# Nanobody mutants against an acetolactate synthase subunit

The target was an acetolactate synthase 3 regulatory subunit domain protein from Sphingomonadales.

Target sequence: MNDKIRIDFAMAEGAVLRVLGLIERRGYRLCAIGMTEHEDGETASMELEIAARDAGRDLAVLDRQIRRLVGIRAVARFPMPMASAA

Starting nanobody (both chains numbered sequentially): QVQLVESGGGLAKPGGSLRLSCVATGTSISGKLVGWYRQAPGKDRELVAEILDEDLINYADSVKGRFTISRDDAKNAVYLQMSDLKSEDTAVYYCNIVDDYPTESSYDGVDYWGQGTRVTVSS

The two are predicted to dock like this:
């Protein structure tokens, strides 16, 4: 039911809030939020559990929108889309 | 000032077709998520279709195969071709443009909405 997303990003003022705000404006409820700052002090990872509030949401659209935010380095979804060679 | 003007709504018979148009002024739709939502009497507004600037298109299950969203960035317009209309498609249809973060210093994105165009499918 819930989708899990990992986002790797550059630390900057407002970076976390922009991701969380986007997710909520796109019709997802935030169920769990975790963040780990990396040892370099310049990058971090967010792990999120989210759930669509209504039918018809497509996580691929949200993924693409997150990737367009400034400072986003990677987005991974869980369970990962299973390619045979993963 | 951003304005979205929908047109093309009206009365249709079951099985009929309508084409909705939305023209934006005051912002470019290029690069932005644009879409259509609808709100039937007594119900919450729901996503109908959305399209990003590439080939990423999403439809609500209830309209998949019957409705087609398209965009014309040169005309700053979004369209919804509705076919095989059903009484449950009766609603006010709203155009939506998502401007996720107009500047790097913004903490909130902005959604723009039109005033809506009414679609009635009478059985």
């Amino acid at each position: 039911m819930n989708d899990k997303i990992r986002i790797d990003f550059a630390m900057a003022e407002g970076a976390v809030l922009r991701v969380l705000g986007l997710i909520e404006r796109r019709g997802y409820r935030l169920c769990a939020i975790g963040m780990t700052e990396h040892e370099d002090g310049e990058t971090a990872s967010m792990e999120l559990e989210i759930a669509a509030r209504d039918a018809g949401r497509d996580l691929a659209v949200l993924d693409r929108q997150i990737r367009r935010l400034v400072g986003i380095r990677a987005v991974a979804r869980f369970p990962m889309p299973m390619a045979s060679a993963a | 000032q951003v304005q979205l003007v929908e047109s093309g709504g009206g009365l249709a018979k079951p099985g009929g077709s309508l084409r909705l148009s939305c023209v934006a002024t005051g912002t470019s739709i290029s690069g932005k998520l644009v879409g259509w939502y609808r709100q039937a009497p007594g119900k919450d507004r729901e996503l109908v279709a959305e399209i990003l600037d590439e080939d990423l298109i999403n439809y609500a299950d209830s309209v998949k195969g019957r409705f087609t969203i398209s965009r014309d960035d040169a005309k700053n317009a979004v369209y919804l071709q509705m076919s095989d209309l059903k009484s449950e498609d009766t609603a006010v249809y709203y155009c939506n443009i998502v401007d996720d973060y107009p500047t790097e210093s913004s903490y909130d994105g902005v959604d723009y909405w039109g005033q809506g165009t009414r679609v009635t499918v009478s059985s």

All structures and binding outcomes here were predicted by computation, and none was measured.

## CDR3 and CDR2 at the target helices

The nanobody mutant p.Asp100Met/p.Tyr101Trp/p.Glu104Arg/p.Asp111Tyr was less likely to bind than the starting design, by the model. In CDR3, Asp100 had formed a salt bridge with target Arg25 and a hydrogen bond with Gln65, while Tyr101 lay against target Arg18 and Leu69. No reliable pose emerged, possibly because removing acidic residues suited this arginine-rich surface poorly.

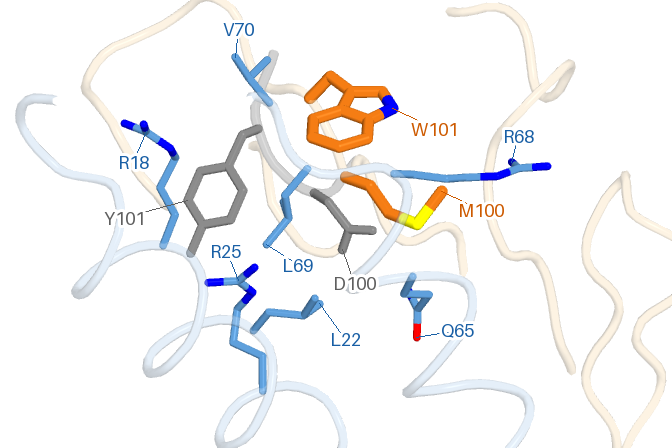
Mutations p.Tyr101Trp/p.Asp100Met, overlaid on the earlier pose near target Arg18, Arg25, Gln65 and Leu69, with old side chains gray, new ones orange and target residues blue. In every panel, a dashed line is a polar contact in that particular model; some don't hold up in repeat predictions, and the text doesn't count them.

In CDR2, p.Glu50Ile/p.Leu52Gln/p.Leu56Asp lowered the modelled likelihood of binding. The two leucines had together covered target Ala60, Val61, Arg64 and Arg68, and Glu50 had touched Val61. Polar replacements may have matched this patch badly, although the uncertain placement left that unresolved.

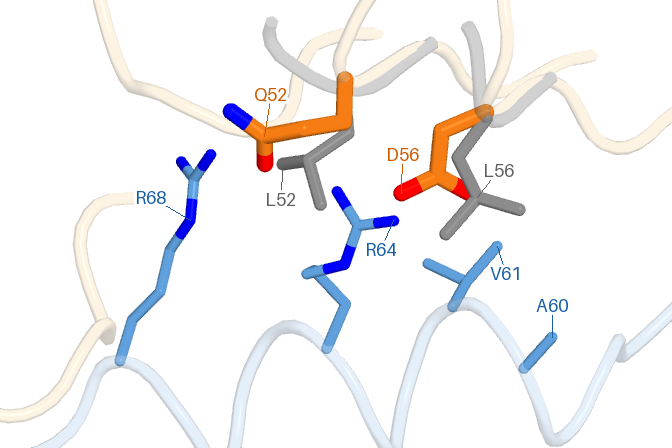
Mutations p.Leu56Asp/p.Leu52Gln, overlaid on the earlier pose near target Val61, Arg64 and Arg68.

The model rated p.Leu33Ile/p.Asp53Tyr/p.Asn96Ile/p.Tyr107Leu less likely to bind. Binder Leu33 had rested on target Arg26, Val61 and Gln65, and Tyr107 had hydrogen-bonded to target Glu13 while contacting Gly14 and Leu17. The other two positions had made little contact. Without a dependable pose, no single cause could be identified.

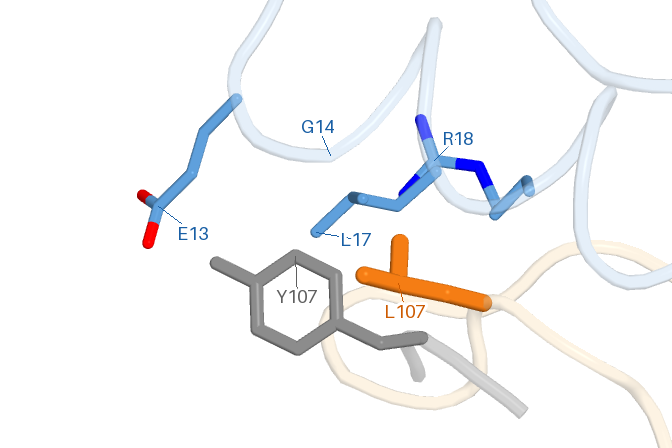
Mutation p.Tyr107Leu, overlaid on the earlier pose near target Glu13, Gly14 and Leu17.

## CDR1 and CDR3

With p.Gly31Glu/p.Leu33Ile/p.Asp100Gln/p.Tyr101Ile, predicted binding became less likely. The backbone of CDR1 Gly31 had hydrogen-bonded to target Arg68. Glutamine at binder position 100 could still form hydrogen bonds but lacked the charge to pair with target Arg25, one possible reason the complex was poorly defined.

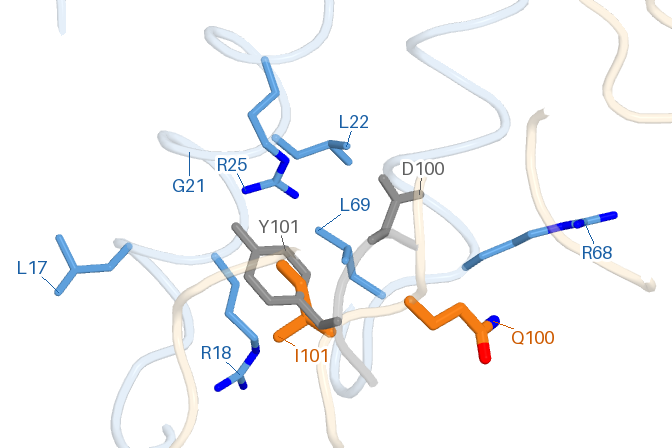
Mutations p.Asp100Gln/p.Tyr101Ile near target Arg18, Arg25 and Leu69.

Confined to CDR1, p.Gly31Ile/p.Leu33Ala was less likely to bind by the model, and had no convincing pose. Isoleucine may have restricted the backbone that met target Arg68, while alanine offered less surface to target Val61 and Gln65 than leucine had.

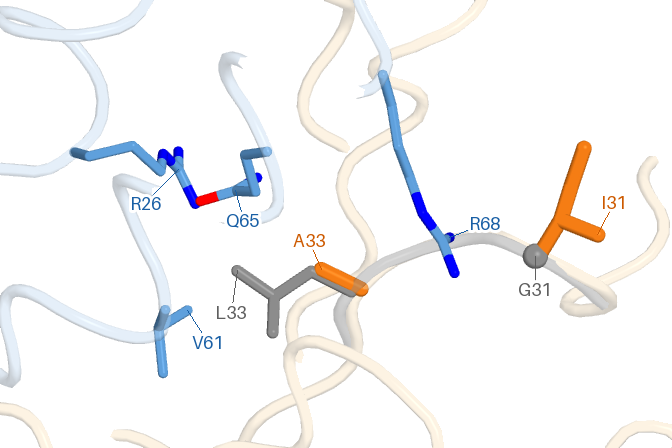
Mutations p.Leu33Ala/p.Gly31Ile, overlaid on the earlier pose near target Arg26, Val61, Gln65 and Arg68.

For p.Asp100Arg/p.Tyr107Ser/p.Gly109Asp/p.Asp111Phe, the computed chance of binding fell, so the starting nanobody remained the best design so far. Arginine put a positive charge where aspartate had paired with target Arg25, and serine removed the ring that met target Leu17. Repulsion was plausible, but the mutant could not be placed reliably.

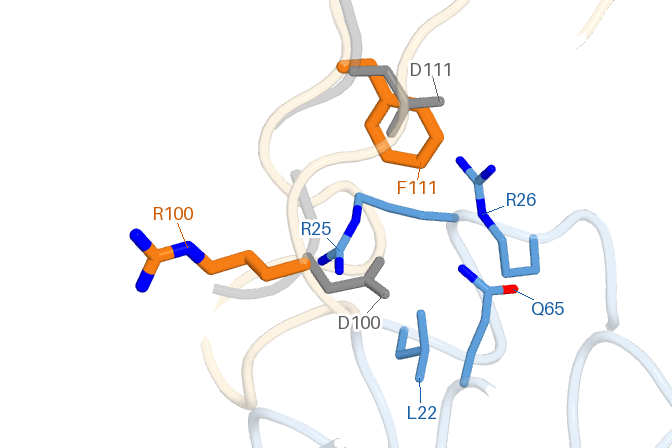
Mutations p.Asp100Arg/p.Asp111Phe, overlaid on the earlier pose near target Arg25, Arg26 and Gln65.

## CDR2 and the middle of CDR3

The mutant p.Leu52Trp/p.Glu104Pro/p.Tyr107Met was more likely to bind, by the model, and became the best design so far. Trp52 kept leucine's contacts with target Arg64 and Arg68 and also reached Gln65, which binder Leu33 no longer touched. A broad aromatic ring can stack against arginine, which may have helped, though it was not tested alone. Met107 retained only target Gly14 among tyrosine's partners, and position 104 made no lasting contact before or after.

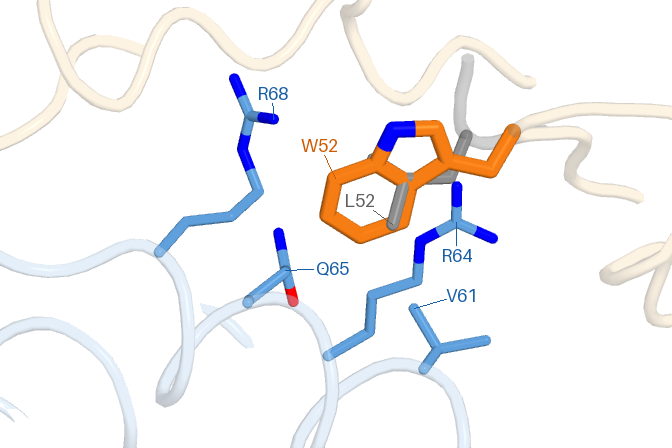
Mutation p.Leu52Trp near target Arg64, Gln65 and Arg68.

Adding p.Leu56Ala/p.Ser105Asp made binding less likely in the model. Ala56 still met target Val61 and Arg64 and now touched Ala60, while position 105 made no stable contact. Binder Glu50 left target Val61 for a salt bridge with Arg57, binder Asn58 moved its hydrogen bond from the backbone of target Gly56 to that of Asp58, and binder Asp111 lost a salt bridge with target Arg25. These mixed changes did not clearly explain the decline.

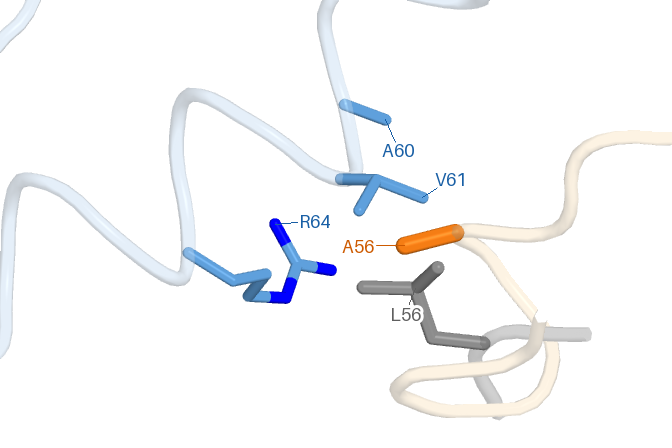
Mutation p.Leu56Ala near target Ala60, Val61 and Arg64.

The combination p.Leu56Ala/p.Val98Asn/p.Tyr101Thr was predicted to be less likely to bind than the best design so far. Binder Val98 had only grazed target Arg26 and Gln65, and Tyr101 had leaned on target Leu69. No trustworthy pose was obtained, and the earlier contacts did not account for the result.

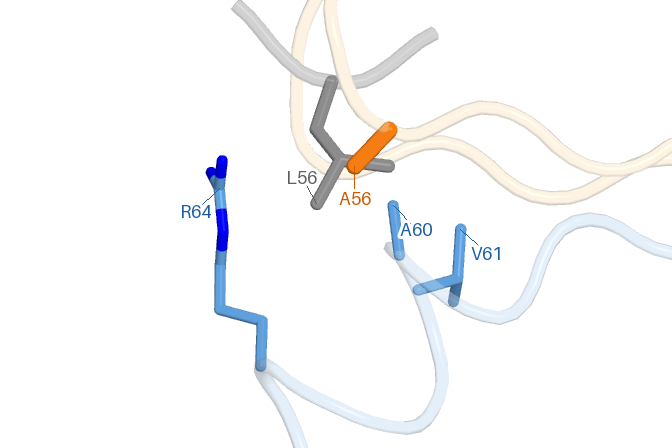
Mutation p.Leu56Ala beside target Ala60, Val61 and Arg64.

## The surfaces around target Arg25 and Asp58

By the model, p.Glu50Phe/p.Leu56Glu/p.Asp100Gln/p.Gly109Tyr was far less likely to bind, with no settled pose. It removed the charge paired with target Arg25, introduced one beside target Val61, and put a bulky ring at binder position 109, where glycine had skimmed Arg25. Any of these could have contributed.

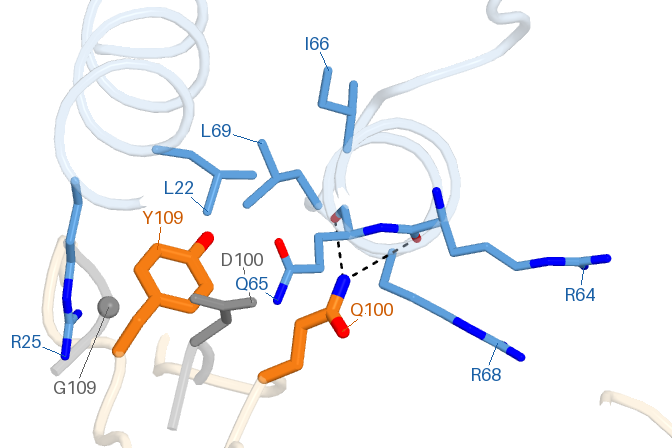
Mutations p.Asp100Gln/p.Gly109Tyr near target Leu22, Arg25 and Gln65.

The predicted likelihood of binding dropped sharply with p.Asn58Arg/p.Tyr101Trp/p.Ser106Glu/p.Gly109Asn. Binder Asn58 had hydrogen-bonded to the backbone of target Gly56 and contacted target Asp58. A long cation so near target Arg57 may have been unfavorable, as may extra bulk against target Leu69, but no firm pose supported either inference.

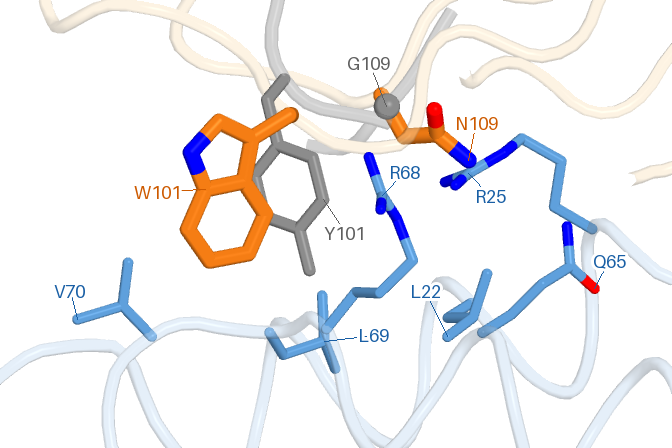
Mutations p.Tyr101Trp/p.Gly109Asn, overlaid on the earlier pose near target Arg25, Arg68 and Leu69.

Binding was far less likely, by the model, for p.Gly31Ser/p.Leu33Met/p.Asp53Thr/p.Asn58Val. Threonine could not reproduce the salt bridge between binder Asp53 and target Arg64, and valine's side chain could not hydrogen-bond to the target backbone. Binder Leu33, which had touched target Val61, also changed, and the unreliable pose left these effects inseparable.

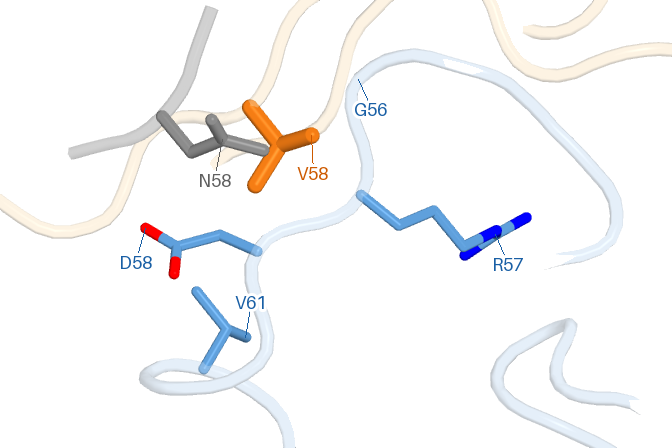
Mutation p.Asn58Val near target Gly56, Arg57 and Asp58.

The model judged p.Leu56Ala/p.Asn58Ser/p.Val98Asn/p.Asp100Glu far more likely to bind, making it the best design so far. Glu100 gave up aspartate's hydrogen bond to target Gln65 but formed salt bridges with both Arg25 and Arg26 and touched Leu22, presumably through its longer reach. Asn98 took over the bond to target Gln65 and lay against Arg26.

In CDR2, Ser58 contacted target Arg57 and bonded to the backbone of target Asp58 instead of Gly56, while Ala56 added target Ala60. Binder Glu50 gained a salt bridge with target Arg57, and binder Asp111 lost its own with Arg25. Because p.Leu56Ala and p.Val98Asn had also appeared in poorer mutants, their effects probably depended on the accompanying mutations.

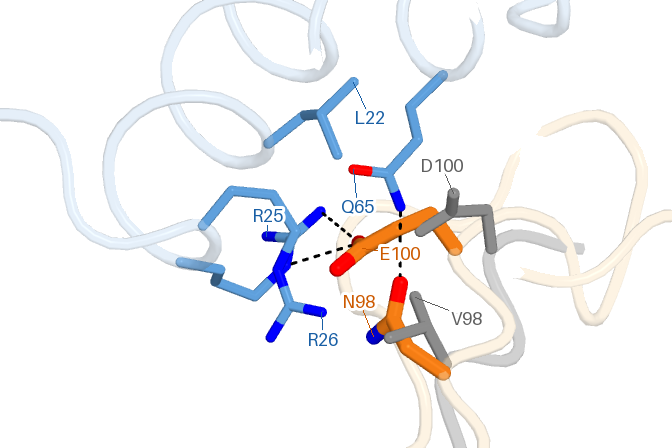
Mutations p.Asp100Glu/p.Val98Asn near target Leu22, Arg25, Arg26 and Gln65.

## The arginine-bearing helices

Introducing p.Glu50Pro/p.Trp52Leu/p.Glu100Gly left the nanobody far less likely to bind in the prediction, and without a credible pose. It removed the carboxylates paired with target Arg57, Arg25 and Arg26, along with the ring over Arg64 and Arg68. Leucine at binder position 52 had supported a pose earlier, so the lost charges or proline's backbone constraint seemed likelier causes.

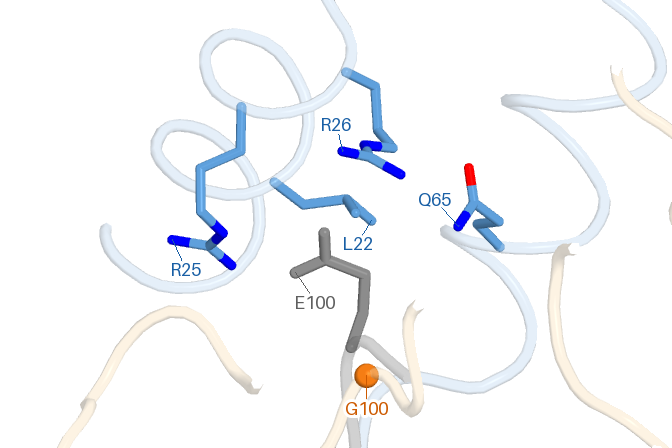
Mutation p.Glu100Gly, overlaid on the earlier pose near target Leu22, Arg25 and Arg26.

The mutant p.Gly31Gln/p.Ala56Ile/p.Asp111Tyr was much less likely to bind, by the model. Binder Ala56 had sat against target Ala60, Val61 and Arg64, whereas Gly31 and Asp111 had only brushed target Arg68 and Arg26, respectively. All three side chains grew, so crowding was possible, but the pose was too uncertain to confirm it.

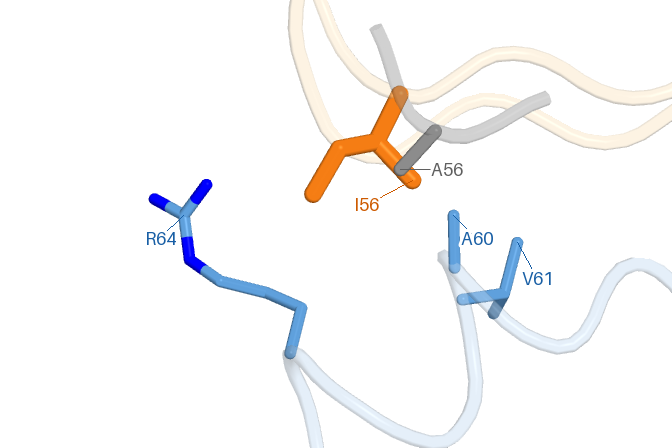
Mutation p.Ala56Ile near target Ala60, Val61 and Arg64.

With p.Tyr101Thr/p.Asp108Glu, the model found binding more likely, and both mutations were kept. Thr101 stayed against target Arg68 and Leu69 but lost tyrosine's packing and backbone hydrogen bond with target Gln65. Glu108 scarcely reached target Arg25, with which aspartate had formed a salt bridge. These losses did not explain the gain, and p.Tyr101Thr had previously been part of a poorer mutant.

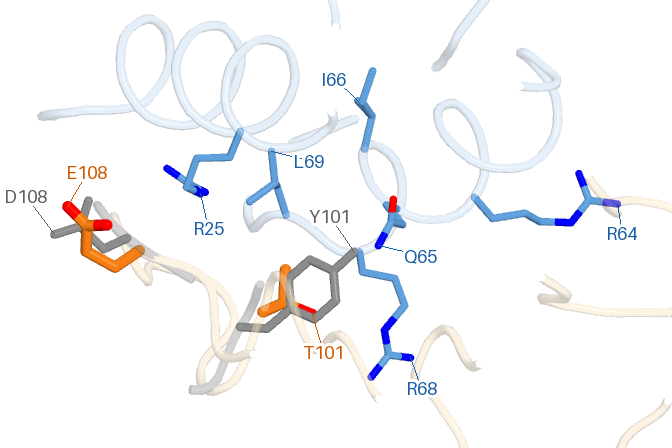
Mutations p.Tyr101Thr/p.Asp108Glu near target Arg25, Gln65, Arg68 and Leu69.

## The overall interface

The best design overall carried p.Leu52Trp/p.Leu56Ala/p.Asn58Ser/p.Val98Asn/p.Asp100Glu/p.Tyr101Thr/p.Glu104Pro/p.Tyr107Met/p.Asp108Glu. By the model, it was far more likely to bind than the starting nanobody, and its interface was confidently predicted.

Its sequence: QVQLVESGGGLAKPGGSLRLSCVATGTSISGKLVGWYRQAPGKDRELVAEIWDEDAISYADSVKGRFTISRDDAKNAVYLQMSDLKSEDTAVYYCNINDETPTPSSMEGVDYWGQGTRVTVSS

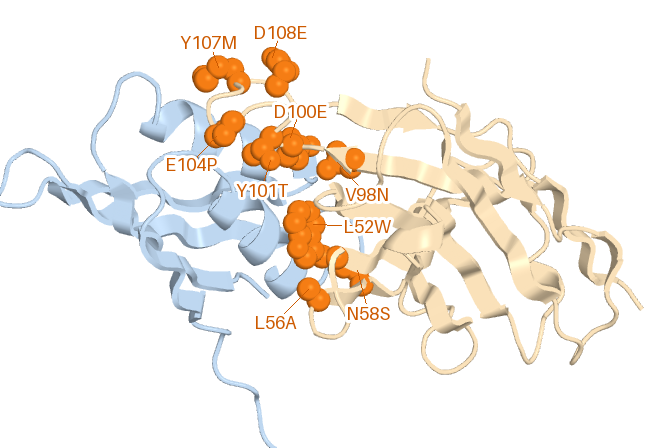
The whole complex, with the target pale blue, the binder pale orange and side chains differing from the start as orange spheres.

The predictions favored carboxylates positioned against the target's arginines: binder Glu100 at Arg25 and Arg26, Glu50 at Arg26 and Arg57, and Asp53 at Arg64. They also favored aromatic Trp52 across target Arg64, Gln65 and Arg68, with nonpolar Leu33 and Ala56 around target Val61. Compact polar residues suited binder positions 58 and 98, bonding to the target's Asp58 backbone and Gln65, respectively. Framework Tyr37 and Leu47 met target Arg57, while CDR3 Thr101, Pro104 and Met107 covered target Leu69, Val70 and Leu17.

The predictions disfavored mutants that removed the negative charge at binder position 100, replaced Glu50 with a nonpolar residue, put an acid at 56, or altered Gly31 or Leu33. Since every mutant combined several mutations, these preferences applied to combinations, and no residue's individual effect was established.